# Substitutions in a nanobody against a copper-binding protein

Our target was a copper-binding protein: MKTYLKPLLAALALTATPTLPALAHHSYSMFDMNKMIELKATVTRFKWQNPHAFIEADVAIPNGTEHWAIEMTSPNNLIQSGWKRTSLKPGDKVTLYVHPLRSGARGGSYAGVRFADGSTLGEVK

Our starting nanobody, numbered sequentially like the target, was: QVQLVETGGGLVQAGGSLRLSCAASGRTFSDLTIAWFRQAPGTEREFVALIFSAGPTLYADSVKGRFVISRDNDKNMAYLQMNSLKSEDTAIYYCGARPSLVVAPVFSPSGFDYWGQGTQVTVSS

Here is the predicted structure of the unmutated complex.
Amino acid sequence: MKTYLKPLLAALALTATPTLPALAHHSYSMFDMNKMIELKATVTRFKWQNPHAFIEADVAIPNGTEHWAIEMTSPNNLIQSGWKRTSLKPGDKVTLYVHPLRSGARGGSYAGVRFADGSTLGEVK
Amino acid sequence: QVQLVETGGGLVQAGGSLRLSCAASGRTFSDLTIAWFRQAPGTEREFVALIFSAGPTLYADSVKGRFVISRDNDKNMAYLQMNSLKSEDTAIYYCGARPSLVVAPVFSPSGFDYWGQGTQVTVSS
């Protein structure tokens, strides 16, 4: 007359959440200056503005593109390093070298560029 | 998947030059970022130079102006030309590689997936 007790196996799937560096936050910059990534990109916008210029680009990935925003220094500093407000325009195909955000968001700090003609600016040669 | 073999090490007097070679096989070489690291006895493996798949380069401050990294994608070869050698350049030199377009440390051995067995460079005074 008694129903057999079925053990209810509650499988606790303990998914390991990655501990991001930002959770153990210190006085680090938001960019990981120890990393550099190489991005095959098509420029969507070149923001030539103070206090920081920005490159916005669609970055090639296996199944399409991702939008990235890359922070640069001021236009005045960029001119001293060989940049002009006309150095990039929408549609330009470039390789970007970036110090990524520690958060893992799609962005980082400008480290270098290789233009279609093979010339470079920035930390890379 | 990738096999790397370093050659060109040896004994050289201070002020002299050596050229190291890194031969790659297995995977399309033009898709790889190549780096040289070195290790002296009692130390950790330290970054020397890197060349990205698109051609731009990075150097450790201690070797800038003396060492030149290059690649020949047709021969699946990377090279490290070492000039003005100093006794502190004495180490085992390792060629490391990783696929391009990945987010990884560039100044740390942990950023590289494939390694050669190394070649000894000894600089005598």
């Amino acid at each position: 007359m008694k129903t057999y007790l079925k053990p209810l196996l509650a499988a606790l799937a303990l998914t390991a959440t990655p501990t991001l560096p930002a959770l153990a936050h210190h006085s680090y910059s938001m960019f990981d200056m120890n990393k550099m990534i190489e991005l095959k990109a098509t420029v969507t916008r070149f923001k030539w503005q103070n206090p920081h210029a920005f490159i916005e680009a669609d970055v090639a990935i296996p199944n399409g593109t991702e939008h990235w925003a890359i922070e640069m220094t001021s236009p005045n500093n960029l001119i001293q390093s060989g940049w002009k407000r006309t150095s990039l325009k929408p549609g330009d195909k470039v390789t970007l070298y970036v110090h990524p955000l520690r958060s893992g968001a799609r962005g980082g700090s400008y480290a270098g560029v290789r233009f279609a003609d093979g010339s470079t600016l920035g930390e890379v040669k | 998947q990738v096999q790397l073999v370093e050659t060109g090490g040896g004994l050289v007097q201070a002020g002299g030059s050596l050229r190291l070679s890194c031969a790659a096989s297995g995977r399309t070489f033009s898709d790889l970022t190549i780096a040289w690291f070195r290790q002296a006895p009692g130390t950790e493996r330290e970054f020397v130079a890197l060349i990205f798949s698109a051609g731009p380069t990075l150097y450790a401050d201690s070797v800038k102006g003396r060492f030149v990294i290059s690649r020949d994608n047709d021969k699946n070869m990377a090279y490290l030309q070492m000039n003005s050698l100093k006794s502190e350049d004495t180490a085992i030199y390792y060629c490391g590689a990783r696929p391009s377009l990945v987010v990884a440390p560039v100044f740390s051995p942990s950023g590289f997936d494939y390694w050669g067995q190394g070649t000894q460079v000894t600089v005598s005074s």

Every structure and change in binding here was predicted, not measured.

## A to R at position 104

Basically, A to R at position 104, in CDR3, pushed predicted binding downward. The alanine had only brushed the target's K35, M36 and I37. Perhaps a long, positive side chain fitted poorly near that lysine, but the variant had no reliable pose to inspect. We kept alanine.

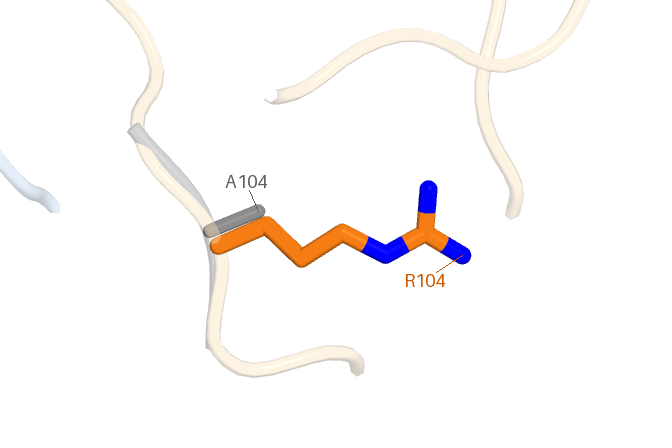
A to R at position 104, with no target residue close enough to draw; close-ups show old side chains gray, new ones orange and target residues blue. Dashes in these pictures mark polar contacts in a single prediction; the text counts only contacts that most of the models share.

## F to I at position 52

In the modelled complex, F to I at position 52 was a strongly affinity-reducing substitution. This CDR2 phenylalanine had rested against the target's M36, E38, Y97 and V124. With isoleucine, the binder could not be placed confidently, suggesting that hydrophobicity alone could not replace the broad, flat ring.

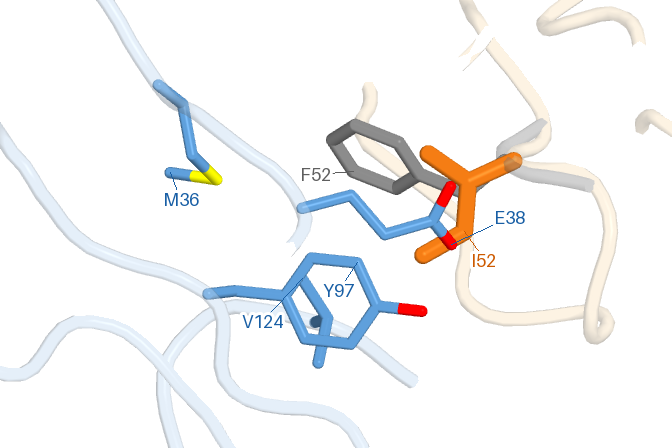
F to I at position 52, overlaid on the earlier pose beside target M36, E38, Y97 and V124.

## F to N at position 52 and S to M at position 53

Relative to the starting design, F to N at position 52 with S to M at position 53 greatly weakened the predicted association. This removed both the ring and the serine hydroxyl, which had hydrogen-bonded to target E38. No dependable pose emerged, and we could not separate the two effects.

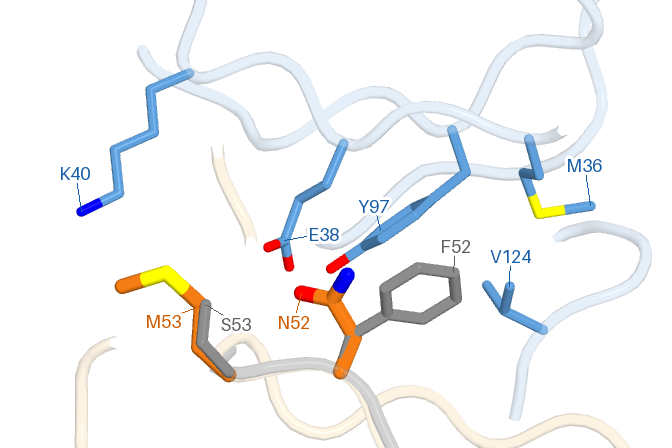
F to N at position 52 and S to M at position 53, overlaid on the earlier pose near target M36, E38 and Y97.

## A to G at position 54

A to G at position 54, also in CDR2, drove predicted binding down. The alanine's backbone had hydrogen-bonded to target E38 and R114. Glycine could in principle do the same, so its flexibility or missing methyl may have been the problem, though its pose was too uncertain to tell.

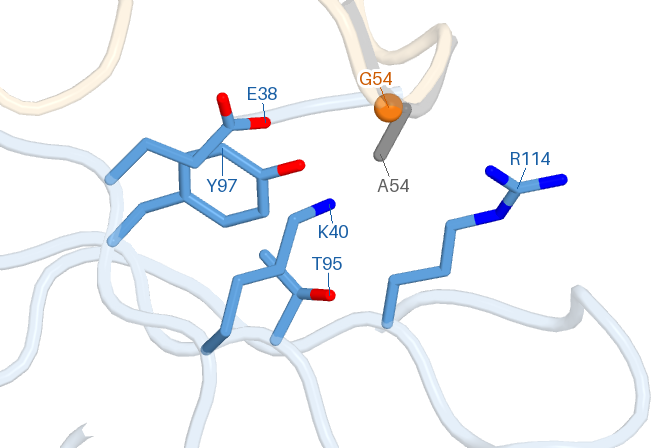
A to G at position 54, with target E38, T95 and R114.

## S to A at position 53

S to A at position 53 was computed to be roughly affinity-neutral. The hydrogen bond to target E38 gave way to a glancing contact, so serine's bond was apparently worth little, perhaps because water competed for it. The starting nanobody remained the best design so far.

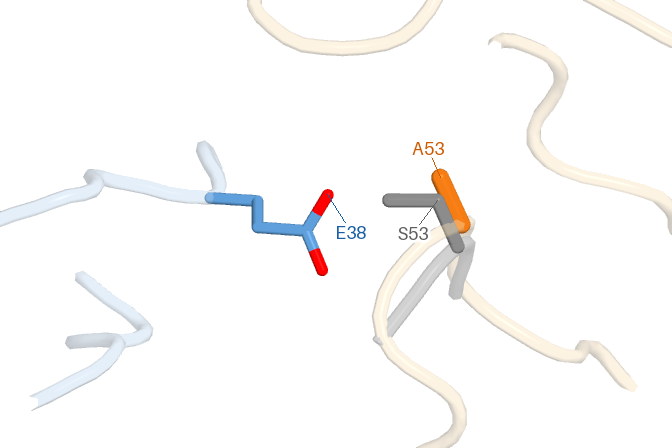
S to A at position 53, with target E38.

## S to T at position 53

Against that same design, S to T at position 53 strengthened the predicted association, and we carried it forward. Threonine kept the hydrogen bond to target E38 and added one through its backbone. Elsewhere, binder A54, L101 and V102 gained packing against target T95, L5 and Y4, respectively. The branched side chain may have steadied the loop while preserving the hydroxyl.

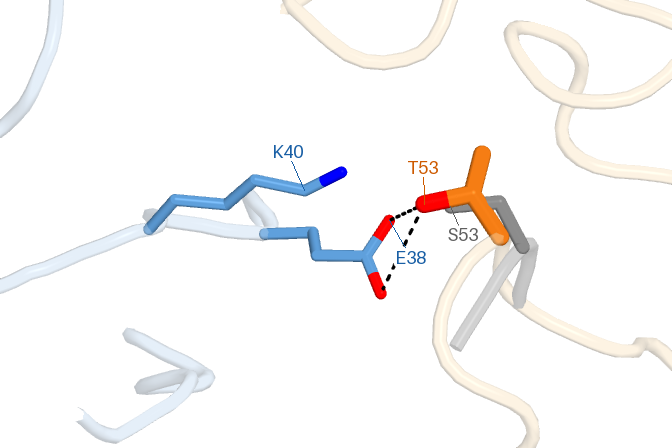
S to T at position 53, with target E38 and K40.

## G to L at position 111

G to L at position 111, in CDR3, pushed predicted binding sharply downward. Glycine had merely grazed target K2, and the variant lacked a trustworthy pose. So light a contact explained little; the loop may have needed glycine's small size or backbone freedom.

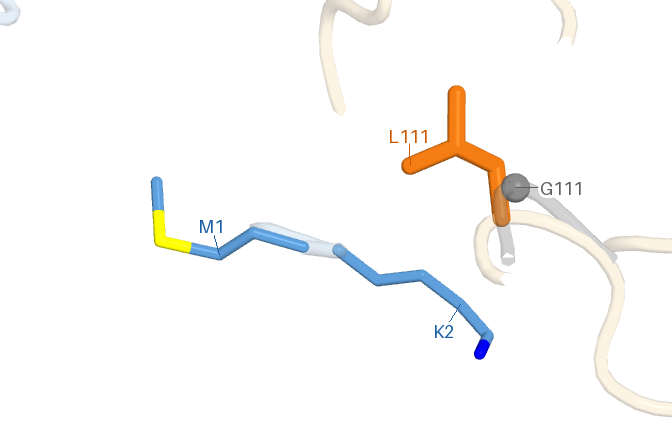
G to L at position 111, overlaid on the earlier pose beside target M1 and K2.

## F to K at position 52

F to K at position 52 was predicted to reduce affinity severely. You might have imagined lysine pairing with target E38, but no convincing arrangement appeared. A flexible, charged chain probably made a poor partner for the target's M36, Y97 and V124, where the ring had lain.

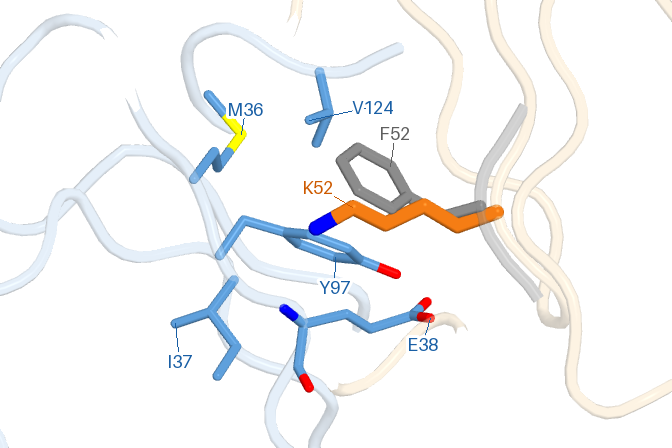
F to K at position 52, overlaid on the earlier pose near target M36, E38, Y97 and V124.

## L to I at position 58

Relative to the best design so far, L to I at position 58 hardly altered the predicted association. Both isomers, in CDR2, packed against target M36 and V124. The pose shifted, and binder L101, V102 and V103 lost contacts with target L5, Y4 and T3, suggesting that these contributed little. We stayed with leucine.

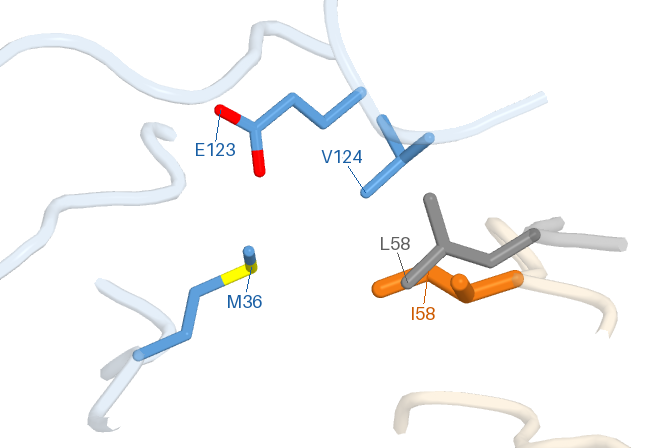
L to I at position 58, with target M36, E123 and V124.

## F to T at position 52 and D to Y at position 113

Together, F to T at position 52 and D to Y at position 113 sent predicted binding far downward. The ring was gone, as was the CDR3 aspartate that had formed a salt bridge with target K2. Either loss could have mattered, and the variant had no reliable pose.

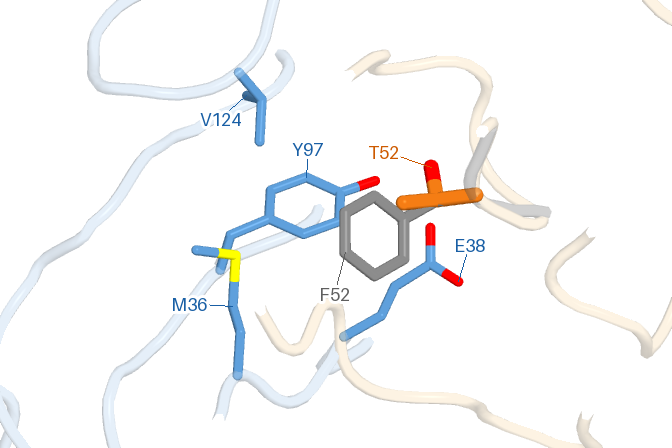
F to T at position 52, overlaid on the earlier pose beside target M36, E38, Y97 and V124.

## S to A at position 100 and F to H at position 107

In the modelled complex, S to A at position 100 with F to H at position 107 was strongly affinity-enhancing, and we kept both CDR3 substitutions. Serine had lightly touched target E38, whereas alanine made no lasting contact, and neither did either residue at position 107. Binder V103 even lost a backbone hydrogen bond to target T3. So the contacts did not explain the gain. An effect on loop shape was possible, but neither substitution could take the credit alone.

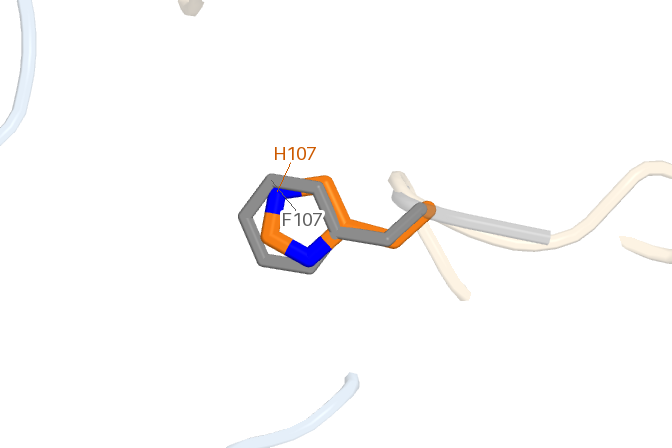
F to H at position 107, with no target residue near enough to draw.

## L to T at position 101

Compared with this new best design, L to T at position 101 left the predicted association about the same. The CDR3 leucine had leaned on target L5, while threonine found no steady partner. That hydrophobic contact again looked dispensable, but leucine stayed.

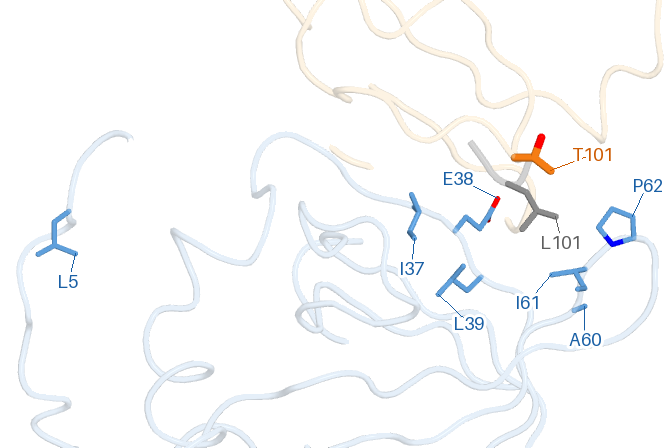
L to T at position 101, with target L5, I37, E38 and L39.

## P to S at position 105 and V to I at position 106

Basically, P to S at position 105 with V to I at position 106 moved predicted binding down. Like valine, isoleucine made a backbone hydrogen bond with target N34 and packed against target M36. Proline, however, had rested on target K35, and serine only skimmed N34 and K35. Losing proline's packing and stiffness in CDR3 was a plausible cause, though neither substitution was tested alone.

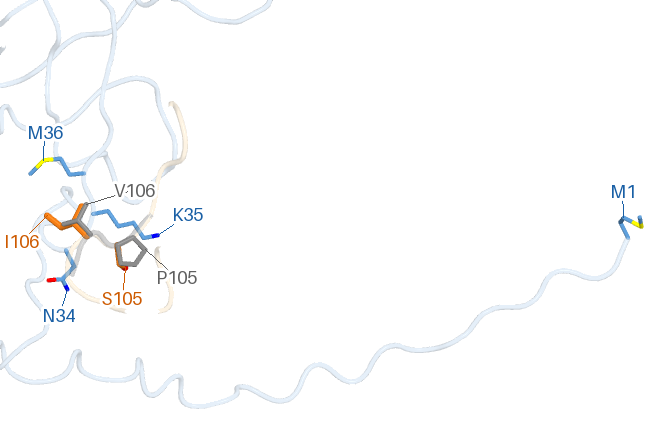
P to S at position 105 and V to I at position 106, with target N34, K35 and M36.

## F to A at position 52

F to A at position 52 came out as a large predicted loss of affinity, with no credible pose. A methyl group presumably could not cover the surface formed by the target's M36, E38, Y97 and V124. As with every other replacement here, the aromatic ring was missing.

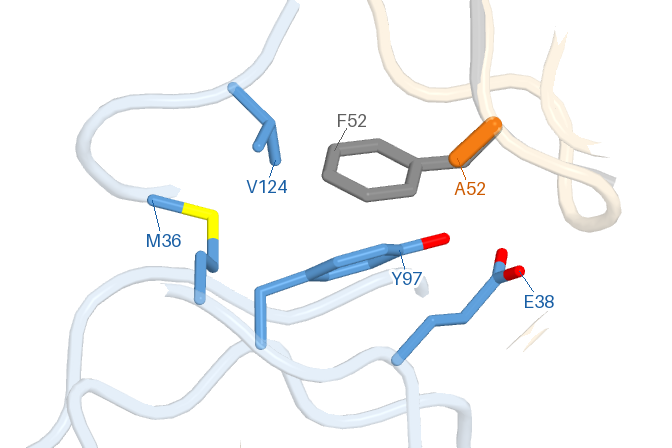
F to A at position 52, overlaid on the earlier pose beside target M36, E38, Y97 and V124.

## A to D at position 54

Relative to the best design so far, A to D at position 54 greatly weakened the predicted association. Now, aspartate did gain a salt bridge with target K40 and a hydrogen bond to target T95, and it kept the backbone bond to target R114. But it lost alanine's backbone bond to target E38 and put a negative charge beside that glutamate. Repulsion and the lost bond probably outweighed the new contacts.

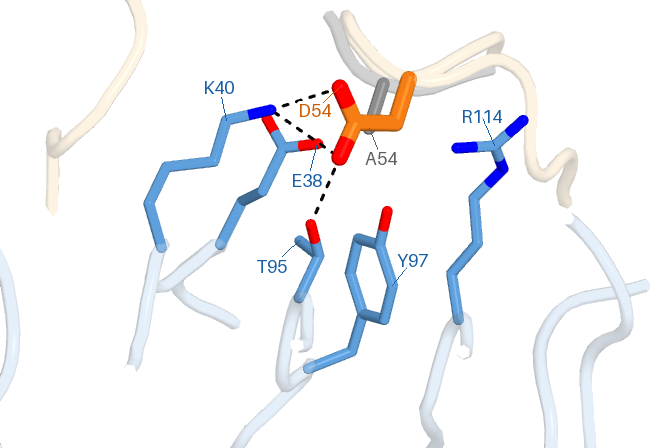
A to D at position 54, with target E38, K40, T95 and R114.

## L to G at position 58 and R to Y at position 98

L to G at position 58 with R to Y at position 98 pushed predicted binding steeply downward. Leucine had covered target M36 and V124, and the CDR3 arginine had hydrogen-bonded to the backbone of that methionine. Glycine offered no side chain for packing, and tyrosine may not have reproduced the bond, but the pose was uncertain and the effects inseparable.

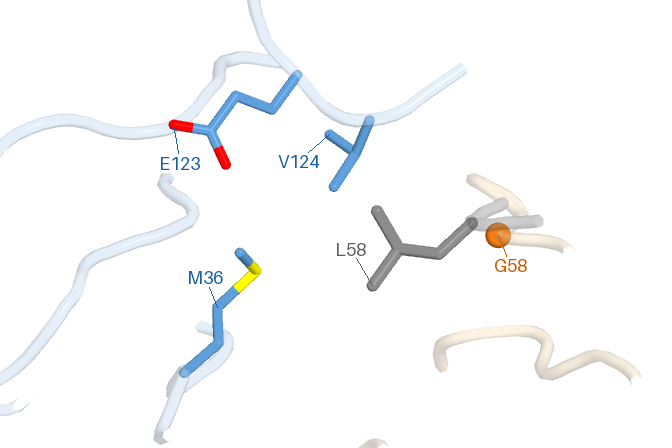
L to G at position 58, with target M36, E123 and V124.

## V to A at position 103

V to A at position 103, in CDR3, was predicted to enhance affinity, and we carried it forward. Alanine retained valine's packing against target I37 and P100 but lost its backbone hydrogen bond with target T3. Binder L58 also lost its packing against target M36, and binder V106 its backbone bond with target N34. Those losses could not explain a gain; perhaps the smaller side chain simply fitted more easily.

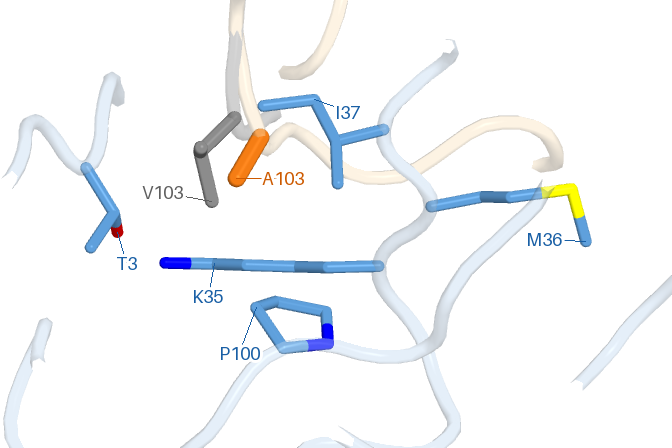
V to A at position 103, with target T3, I37 and P100.

## P to G at position 56

Against the best design so far, P to G at position 56 did not appreciably alter the predicted association. The CDR2 proline had packed against target Y97, R114, T120 and V124, while glycine made only faint contacts in that area. The packing was apparently not essential, but we retained proline.

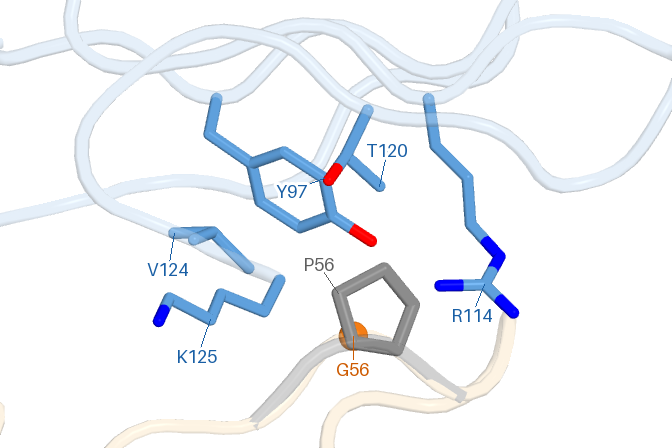
P to G at position 56, with target Y97, R114, V124 and K125.

## The resulting design and what the predictions favored

The best design overall combined S to T at position 53, S to A at position 100, V to A at position 103 and F to H at position 107. Its predicted binding was far better than at the start.

Its sequence was: QVQLVETGGGLVQAGGSLRLSCAASGRTFSDLTIAWFRQAPGTEREFVALIFTAGPTLYADSVKGRFVISRDNDKNMAYLQMNSLKSEDTAIYYCGARPALVAAPVHSPSGFDYWGQGTQVTVSS

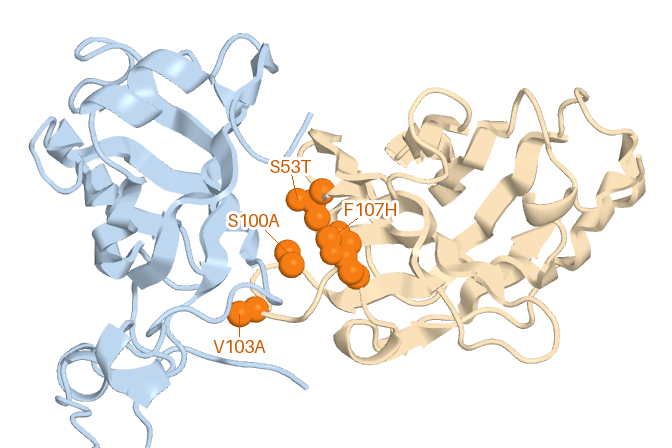
The whole final complex, with the target pale blue, the binder pale orange and side chains that differ from the start as orange spheres.

So what did this target want? In CDR2, the predictions favored the aromatic F52 against target M36, E38, Y97 and V124. Next to it, they favored the branched, hydroxyl-bearing T53 and the small, uncharged A54, both hydrogen-bonded to target E38. Binder T57 added a backbone bond with target K125, while position 56 tolerated glycine and position 58 isoleucine.

In CDR3, binder R98 and A104 hydrogen-bonded to the backbone of target M36, and binder P105 rested on target K35. The predictions preferred a small alanine at position 103, against target I37 and P100, and the binder pair A100 and H107, although neither held a steady contact.

They argued against replacing the binder's F52, and against glycine or aspartate at position 54, arginine at position 104 and leucine at position 111. Nor did they reward extra contacts that came with a negative charge beside target E38.